# A nanobody against the bacterial protein SseB

The target, SseB: MADILPVQEVMIEQGSALLLSVPENKPDAVLDALTGVFKQHKPVRRAFWVMAAEKNNTVPDEPVLLIVLELNEEQEVDTVIRQAAEAAMEHLADGEHIDFCLLNPDENDGLTHFLTQHTQAFYQRRLGGWLRNAIPVTEA

The starting nanobody, numbered sequentially along its chain: EVQLVESGGGLVQAGESLRLSCAASGSRYFMTESGWYRQPPGKQREGVAAIIYYPDEEYAESVKGRFAISKANAKNTVYLQMNSLRPEDTAVYYCKVRRLNRDYWGQGTQVTVSS

This is the structural model for those sequences.
Amino acid sequence: MADILPVQEVMIEQGSALLLSVPENKPDAVLDALTGVFKQHKPVRRAFWVMAAEKNNTVPDEPVLLIVLELNEEQEVDTVIRQAAEAAMEHLADGEHIDFCLLNPDENDGLTHFLTQHTQAFYQRRLGGWLRNAIPVTEA
Amino acid sequence: EVQLVESGGGLVQAGESLRLSCAASGSRYFMTESGWYRQPPGKQREGVAAIIYYPDEEYAESVKGRFAISKANAKNTVYLQMNSLRPEDTAVYYCKVRRLNRDYWGQGTQVTVSS
Repeated sequence: MADILPVQEVMIEQGSALLLSVPENKPDAVLDALTGVFKQHKPVRRAFWVMAAEKNNTVPDEPVLLIVLELNEEQEVDTVIRQAAEAAMEHLADGEHIDFCLLNPDENDGLTHFLTQHTQAFYQRRLGGWLRNAIPVTEA
Repeated sequence: EVQLVESGGGLVQAGESLRLSCAASGSRYFMTESGWYRQPPGKQREGVAAIIYYPDEEYAESVKGRFAISKANAKNTVYLQMNSLRPEDTAVYYCKVRRLNRDYWGQGTQVTVSS
């Protein structure tokens, strides 16, 4: 089960704020489908999930499943997002929504800070995996 | 708050093309639903083209085959390519971007097509 976190307010660009939460029920079917897609795309390094809403001063918005990608090849972004959205839609109920954004590398960004401090990536490409396969292991 | 800046409008003759751009401010990218709307003189705002769900695109019947919507997610920019323009395409064009469950609207850019 995912850790339950109460709603947290974080600051993002230009004074904007998001309301973030990690509910008890993890959307495993969606996350598994997304993991299948991300494994096929080397530029995807990590992926995080969170329930997010824009903070507003009137009526609270309904939270949306937000997938945040650490992706280091600009030209791959559109292809990855398209395939991820297609895979996810097969596992979303009517009225459920998913959104995507890129992980802001600025450590002071409130969303980046929340995800890296209070959650764990549901997908992480292993660093050096290709190196281990290419270099023979000798017994000591 | 997300701010949208449209550009690319202007005065053209029938049969010509224009490309509208809509850039979202800030460093955060939300790869979300987006679209173009227009308000012809003296009429209500109407939908023109939209990206509803990846990869689904929808168009108003009057622009199918002539207009194409696209998005450059890394630039946080939405485009509308308008080909074979007609005088009835004259309008103020607005972009709309949905971030999470909230819609944001641009200020609009004037497109005028003379016969």

All structures and binding outcomes here are computed predictions, not experimental measurements.

## CDR1, CDR3 and the SseB strands

The first variant changes binder phenylalanine 30 to tyrosine, arginine 98 to alanine, leucine 100 to arginine and tyrosine 104 to alanine. In the starting design, the initial reference, Phe30 contacts SseB Leu66 and Cys101, Arg98 grazes SseB Asp99, and Tyr104 hydrogen-bonds to SseB Glu54. Leu100 nestles among target Ala52, Ala53, Glu54, Val64 and Asp99.

The result is a large predicted loss. The pose shifts: Tyr30 reaches SseB Ile81 and Phe100, Arg100 retains only Val64 of leucine's partners, and neither alanine makes a lasting contact. Any of these changes could contribute.

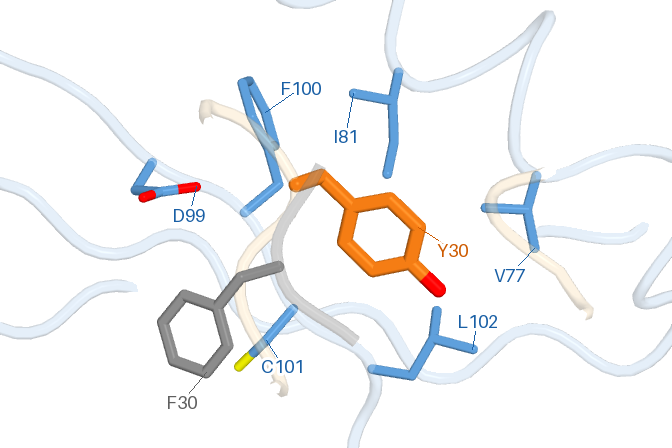
Phenylalanine 30 (gray) to tyrosine (orange) near SseB Ile81 and Phe100 (blue), with the old binder laid onto the new pose. Each close-up shows one of several predicted models, with close polar atoms joined by dashes; the text goes by what most predictions agree on, which may be fewer bonds.

Next, arginine 28 and methionine 31 change to tryptophan, leucine 100 to asparagine and tyrosine 104 to arginine. Arg28 bonds to the backbone of SseB Leu102 and pairs with its Asp109, while Met31 hardly reaches the target.

This set is computed to be unfavorable. Trp28 gives up those polar links, Asn100 bonds to the target backbone but leaves SseB Ala52 and Val64, and Arg104 pairs with SseB Glu54. The new bonds may not repay what is lost.

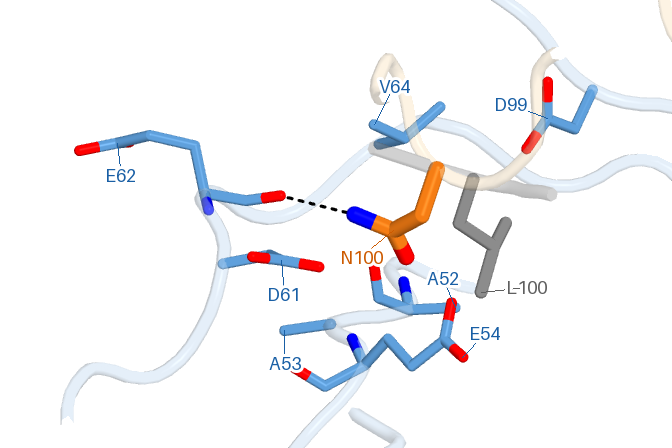
Leucine 100 to asparagine among SseB Ala52, Glu54, Glu62 and Val64.

Another variant takes phenylalanine 30 and leucine 100 to isoleucine, proline 55 to tyrosine and arginine 99 to histidine. Pro55, in CDR2, rests on SseB Arg82 and Glu86, and Arg99 forms salt bridges with SseB Glu13 and Glu54.

Predicted binding is essentially unchanged, so the reference stays. Ile100 keeps most of leucine's contacts, and Ile30 makes a backbone hydrogen bond with SseB Phe100, perhaps helping to offset the salt bridges that His99 lacks.

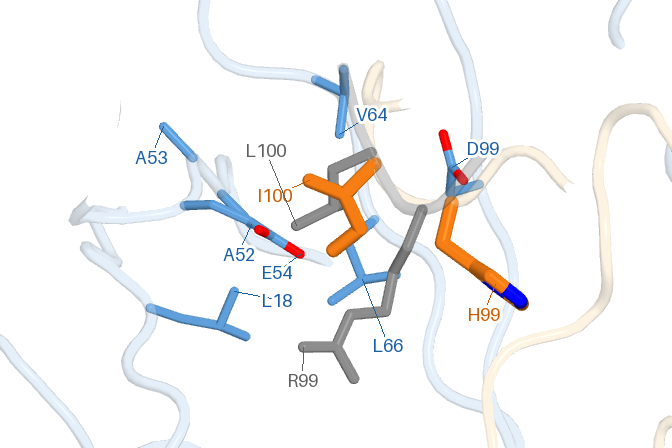
Leucine 100 to isoleucine and arginine 99 to histidine near SseB Glu54, Val64 and Asp99.

Tyrosine 53 and leucine 100 then change to phenylalanine, with arginine 99 to tyrosine and arginine 102 to lysine. Tyr53 lies against SseB Met89, and Arg102 against SseB Glu54.

A predicted loss follows. Phe100 extends to SseB Leu18 but drops the backbone hydrogen bond to SseB Asp99. Lys102 pairs with target Glu54, which loses its links to binder positions 99 and 104. The added aromatic bulk may unsettle CDR3.

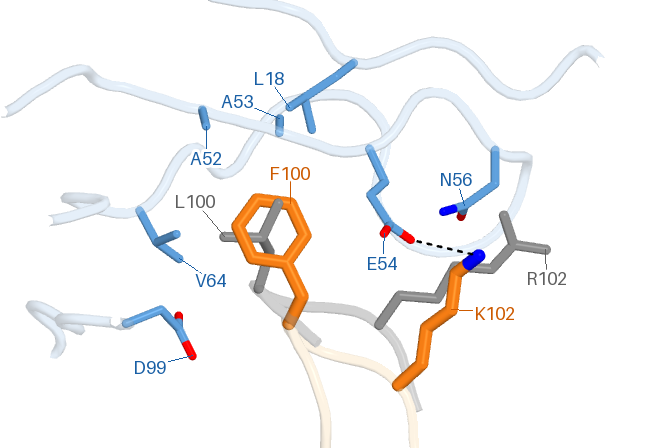
Leucine 100 to phenylalanine and arginine 102 to lysine near SseB Leu18, Glu54 and Val64.

The next combination is arginine 28 to threonine, tyrosine 29 to phenylalanine, threonine 32 to serine and asparagine 101 to arginine. Tyr29 touches SseB Leu102, Thr32 skims SseB Asp99, and Asn101 meets SseB Asp61, Glu62 and Val64.

The variant is computed to be neutral and is set aside. Phe29 settles against SseB Leu66 and Cys101 and Ser32 bonds to SseB Asp99, but Thr28 scarcely contacts the target. Gains and losses may cancel.

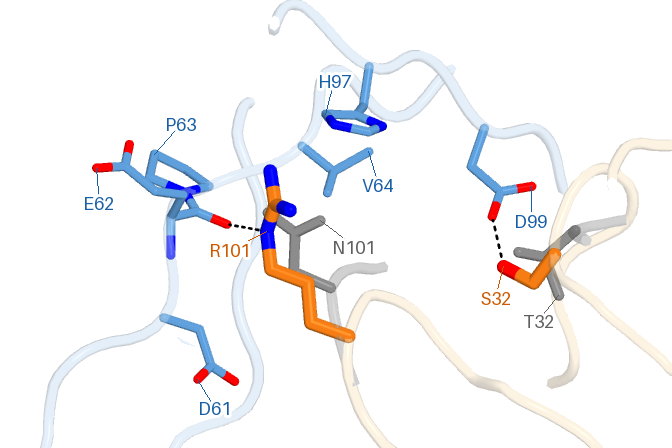
Asparagine 101 to arginine and threonine 32 to serine near SseB Glu62, Val64 and Asp99.

Leucine 100 to arginine is now made alone, at the contact with SseB Ala52, Ala53 and Val64. It is computed to be strongly unfavorable. No reliable pose emerges, so new contacts cannot be assigned. This largely nonpolar patch probably tolerates a long, charged side chain poorly, which could also account for the first variant.

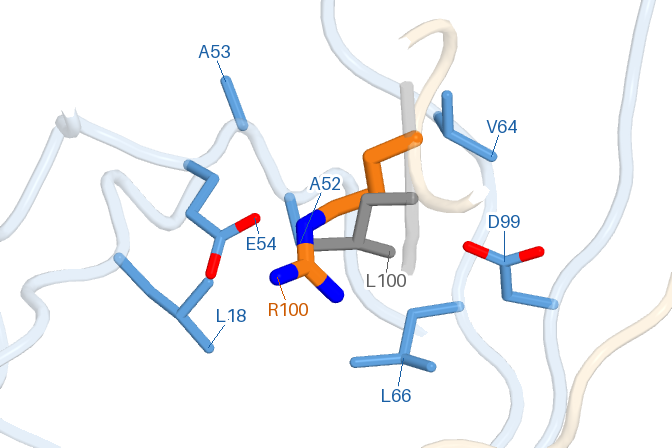
Leucine 100 to arginine beside SseB Ala52, Ala53 and Val64.

## Contacts across the helix and strands

Tyrosine 53 to phenylalanine, alone, removes the hydroxyl from the ring lying on SseB Met89. The prediction hardly moves, and the reference stands. Phe53 keeps that contact, suggesting that the hydroxyl adds little.

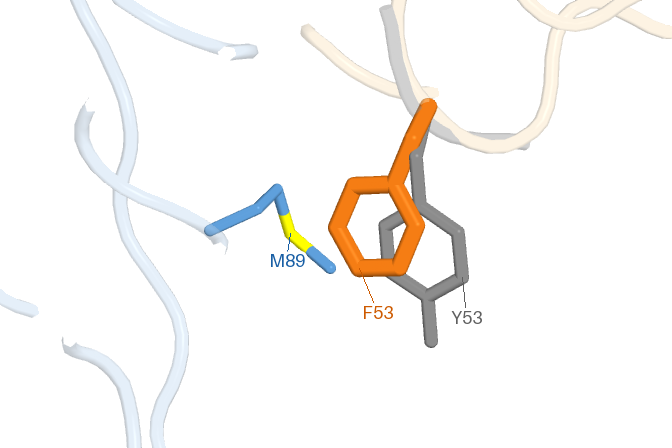
Tyrosine 53 to phenylalanine beside SseB Met89.

Tyrosine 29 to phenylalanine makes the same chemical change in CDR1, where the ring touches SseB Leu102. This brings a predicted gain, and the variant becomes the reference.

Phe29 now sits among SseB Ile12, Leu66 and Cys101, while binder Arg28 adds a backbone bond to SseB Leu102 and a salt bridge to SseB Glu13. Burying a hydroxyl without a partner is costly, so its removal probably lets the ring enter this hydrophobic site.

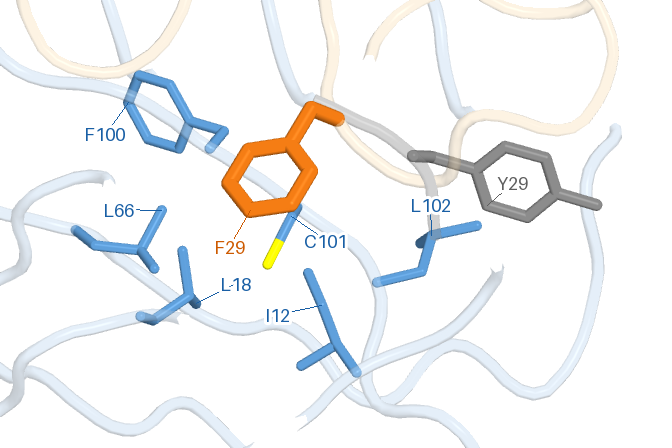
Tyrosine 29 to phenylalanine among SseB Ile12, Leu66, Cys101 and Leu102.

On this background, proline 55 changes to valine and asparagine 101 to arginine. Pro55 here touches SseB Glu86, while Asn101 contacts SseB Val64 and bonds to the backbone of SseB Glu62.

The pair is computed to be favorable, and both are carried forward. Val55 spans target Arg82 and Glu86. Arg101 retains asparagine's contacts and adds salt bridges to target Glu62 and Glu96. Charge complementarity and broader helix contact may both help, but their shares cannot be separated.

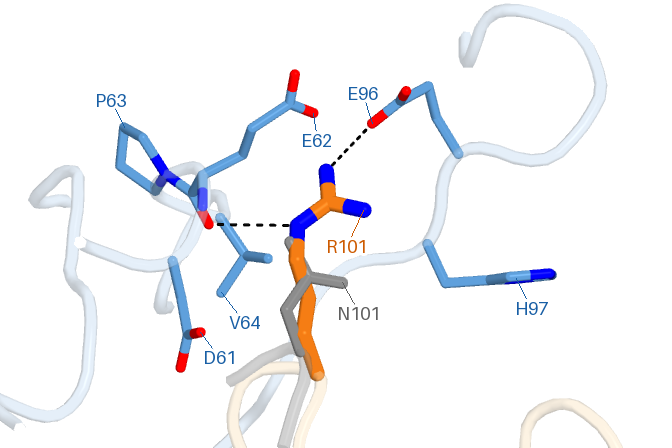
Asparagine 101 to arginine near SseB Glu62, Val64 and Glu96.

The following variant changes phenylalanine 30 to isoleucine, threonine 32 to serine, tyrosine 53 to asparagine and arginine 98 to threonine. Phe30 by now covers SseB Val77, Ile81 and Phe100 through Leu102. Thr32 touches SseB Asp99, Tyr53 meets SseB Met89 and His97, and Arg98 has no stable target partner.

The outcome is a predicted gain, and all four mutations enter the reference. Ile30 keeps SseB Ile81 and Phe100, including a backbone bond to the latter, and Asn53 still touches SseB Met89. Ser32 and Thr98 only brush the target. The mutated residues make fewer contacts overall, so these do not explain the gain.

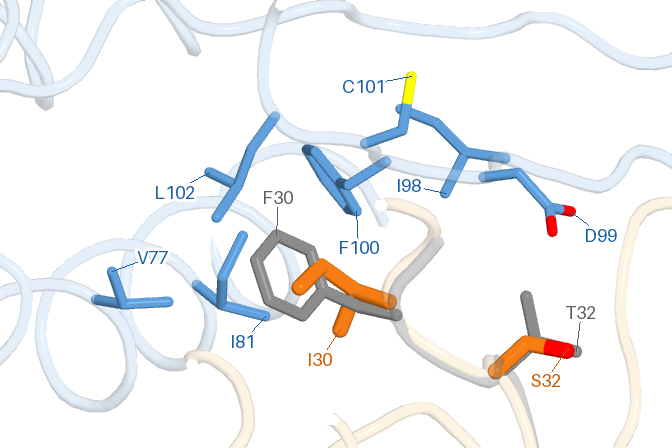
Phenylalanine 30 to isoleucine and threonine 32 to serine near SseB Ile81, Asp99 and Phe100.

## The SseB loops and neighboring strands

Arginine 28 to isoleucine is paired with asparagine 53 to proline. Arg28 hydrogen-bonds to the backbone of SseB Leu102 and Leu103, and Asn53 rests on SseB Met89.

The predicted loss is large. Ile28 only grazes SseB Cys101, Pro53 disengages, and binder Tyr54 loses its bond to the backbone of SseB Ile98. Release of the target loop, distortion of CDR2 by proline, or both may be responsible.

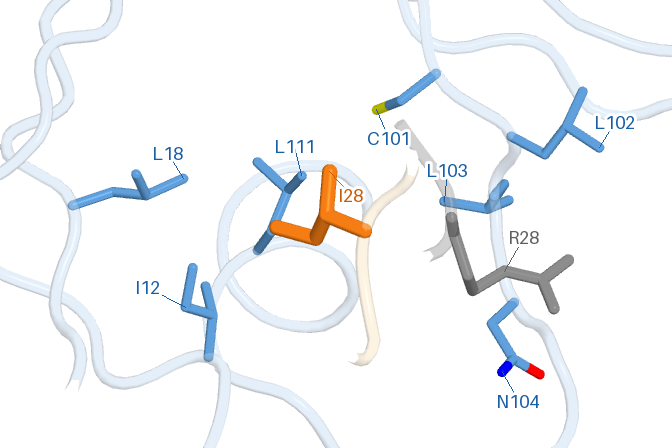
Arginine 28 to isoleucine near SseB Cys101, Leu102 and Leu103.

Phenylalanine 29 to methionine comes with arginine 101 to glutamine. Phe29 occupies its hydrophobic site, while Arg101 in this reference contacts SseB Val64 and His97 without its earlier salt bridges.

Neither gain nor loss is predicted, and the reference is kept. Met29 touches SseB Asp99 and Cys101, and Gln101 reproduces arginine's contacts, including a hydrogen bond to SseB His97. A charge at binder position 101 thus seems dispensable here.

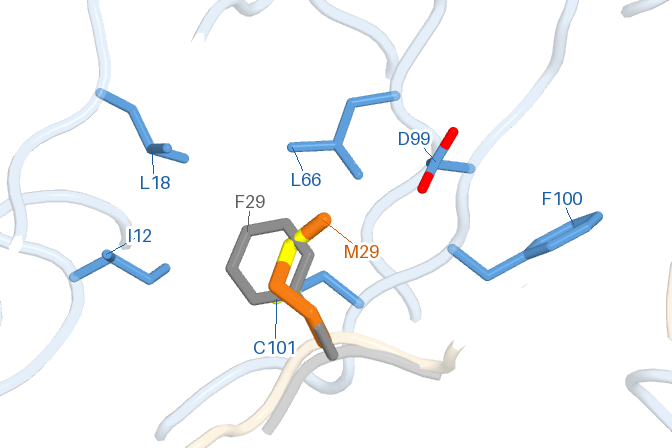
Phenylalanine 29 to methionine near SseB Ile12, Leu66, Asp99 and Cys101.

Arginine 101 to valine and arginine 102 to serine remove adjacent charges from CDR3. The first arginine bonds to SseB His97, and the second lies on SseB Glu54 and pairs with its Asp61.

Together they are computed to be unfavorable. Val101 touches target His97 without bonding to it, and Ser102 replaces the salt bridge with a hydrogen bond. Weaker attraction to this acidic surface is a plausible cause.

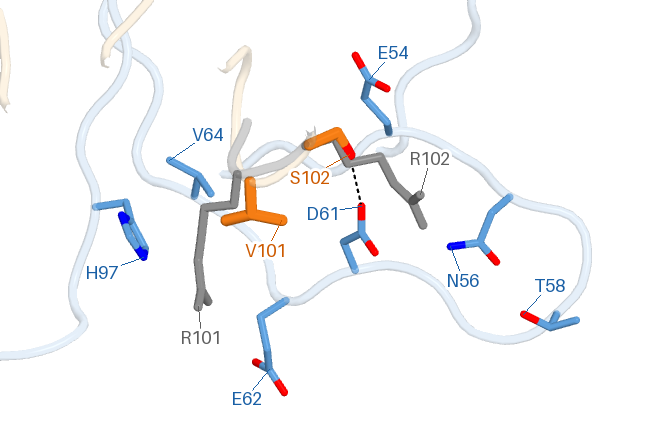
Arginine 101 to valine and arginine 102 to serine near SseB Glu54, Asp61 and His97.

Arginine 28 to tyrosine, alone, replaces the side chain running along SseB Leu102 through Asn104. Computed binding stays about level, and arginine is retained. Tyr28 preserves the bond between its backbone and that of target Leu102, and lies against target Asn104 and Pro105. Holding this segment may matter more than carrying a charge.

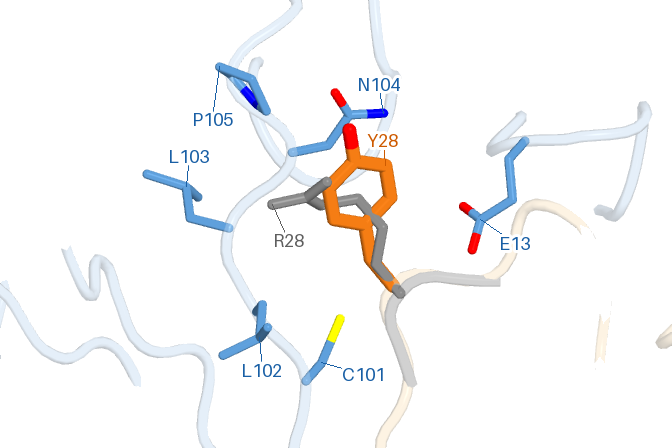
Arginine 28 to tyrosine beside SseB Leu102, Asn104 and Pro105.

A broader variant takes arginine 28 to isoleucine, arginines 99 and 102 to leucine, and tyrosine 104 to glutamate. Arg28 holds the SseB Leu102 segment, and the other three converge on SseB Glu54.

A large predicted loss results. Ile28 moves to SseB Ile12 and Cys101, binder Leu102 touches SseB Asn57, and Leu99 and Glu104 find no steady partner. Removing positive charges and adding a negative one near an acidic patch is probably costly, though Ile28 may share the blame.

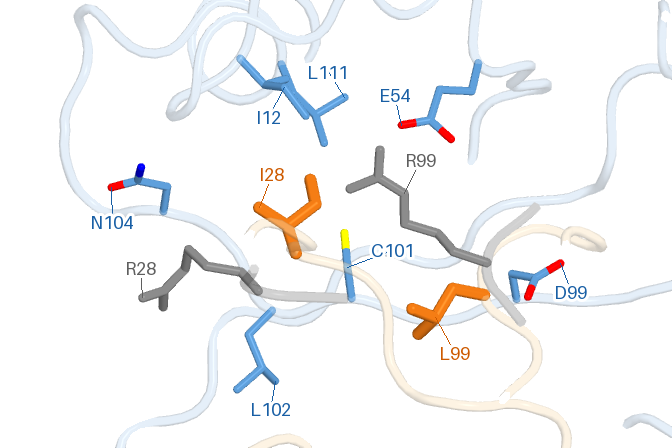
Arginine 28 to isoleucine and arginine 99 to leucine near SseB Ile12, Glu54 and Leu102.

## CDR2 between helix and strand

Tyrosine 54 to lysine replaces a ring lodged among SseB Ile81, Ala85, Met89, Ile98 and Phe100. The mutation is computed to be unfavorable. Lys54 keeps the hydrogen bond to the backbone of target Ile98 and gains a salt bridge to target Asp99, but its packing shrinks to Ala85 and Phe100. The ion pair apparently cannot replace the ring's broad nonpolar contact.

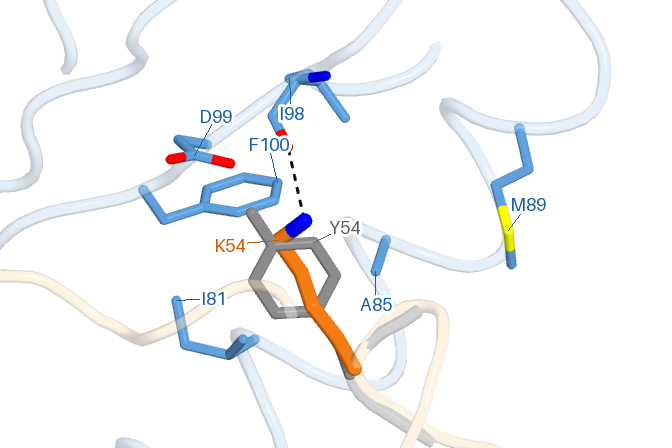
Tyrosine 54 to lysine among SseB Ile81, Ala85, Ile98 and Asp99.

## What SseB wants from a binder

The best design carries Phe29, Ile30, Ser32, Asn53, Val55, Thr98 and Arg101. It shows a large predicted gain over the start, with a confidently modelled interface.

Its sequence: EVQLVESGGGLVQAGESLRLSCAASGSRFIMSESGWYRQPPGKQREGVAAIINYVDEEYAESVKGRFAISKANAKNTVYLQMNSLRPEDTAVYYCKVTRLRRDYWGQGTQVTVSS

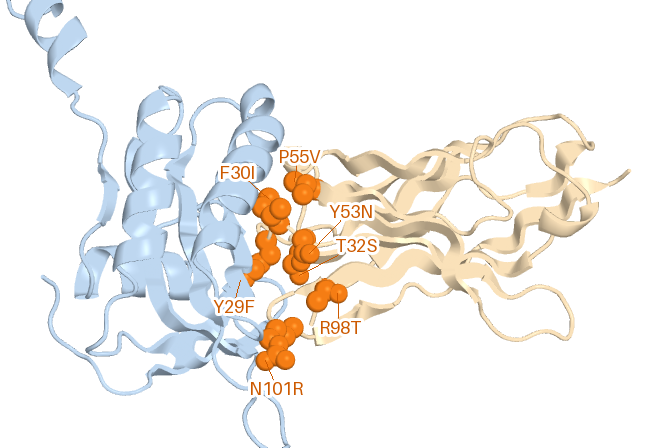
The final complex, with SseB pale blue, the nanobody pale orange and side chains that differ from the start as orange spheres.

The predictions favor three hydrophobic anchors on the binder: phenylalanine at 29 against SseB Ile12, Leu66 and Cys101, tyrosine at 54 between helix and strand, and leucine at 100 against SseB Ala52, Ala53 and Val64. Methionine at 29 and isoleucine at 100 appear tolerated, though each is seen only in combination.

Around these anchors, the favored designs bond the backbones of binder positions 28 and 30 to SseB Leu102 and Phe100, with arginine or tyrosine serving at 28. They also present Arg99, Arg102 and Tyr104 to the acidic surface at SseB Glu54 and Asp61, with a hydrogen-bonding side chain such as arginine or glutamine at 101.

The predictions argue against arginine at 100, lysine at 54 and a ring hydroxyl at 29. Less certainly, since the evidence comes from combined mutations, they also disfavor isoleucine at 28, proline at 53 and the removal of several positive charges from CDR3.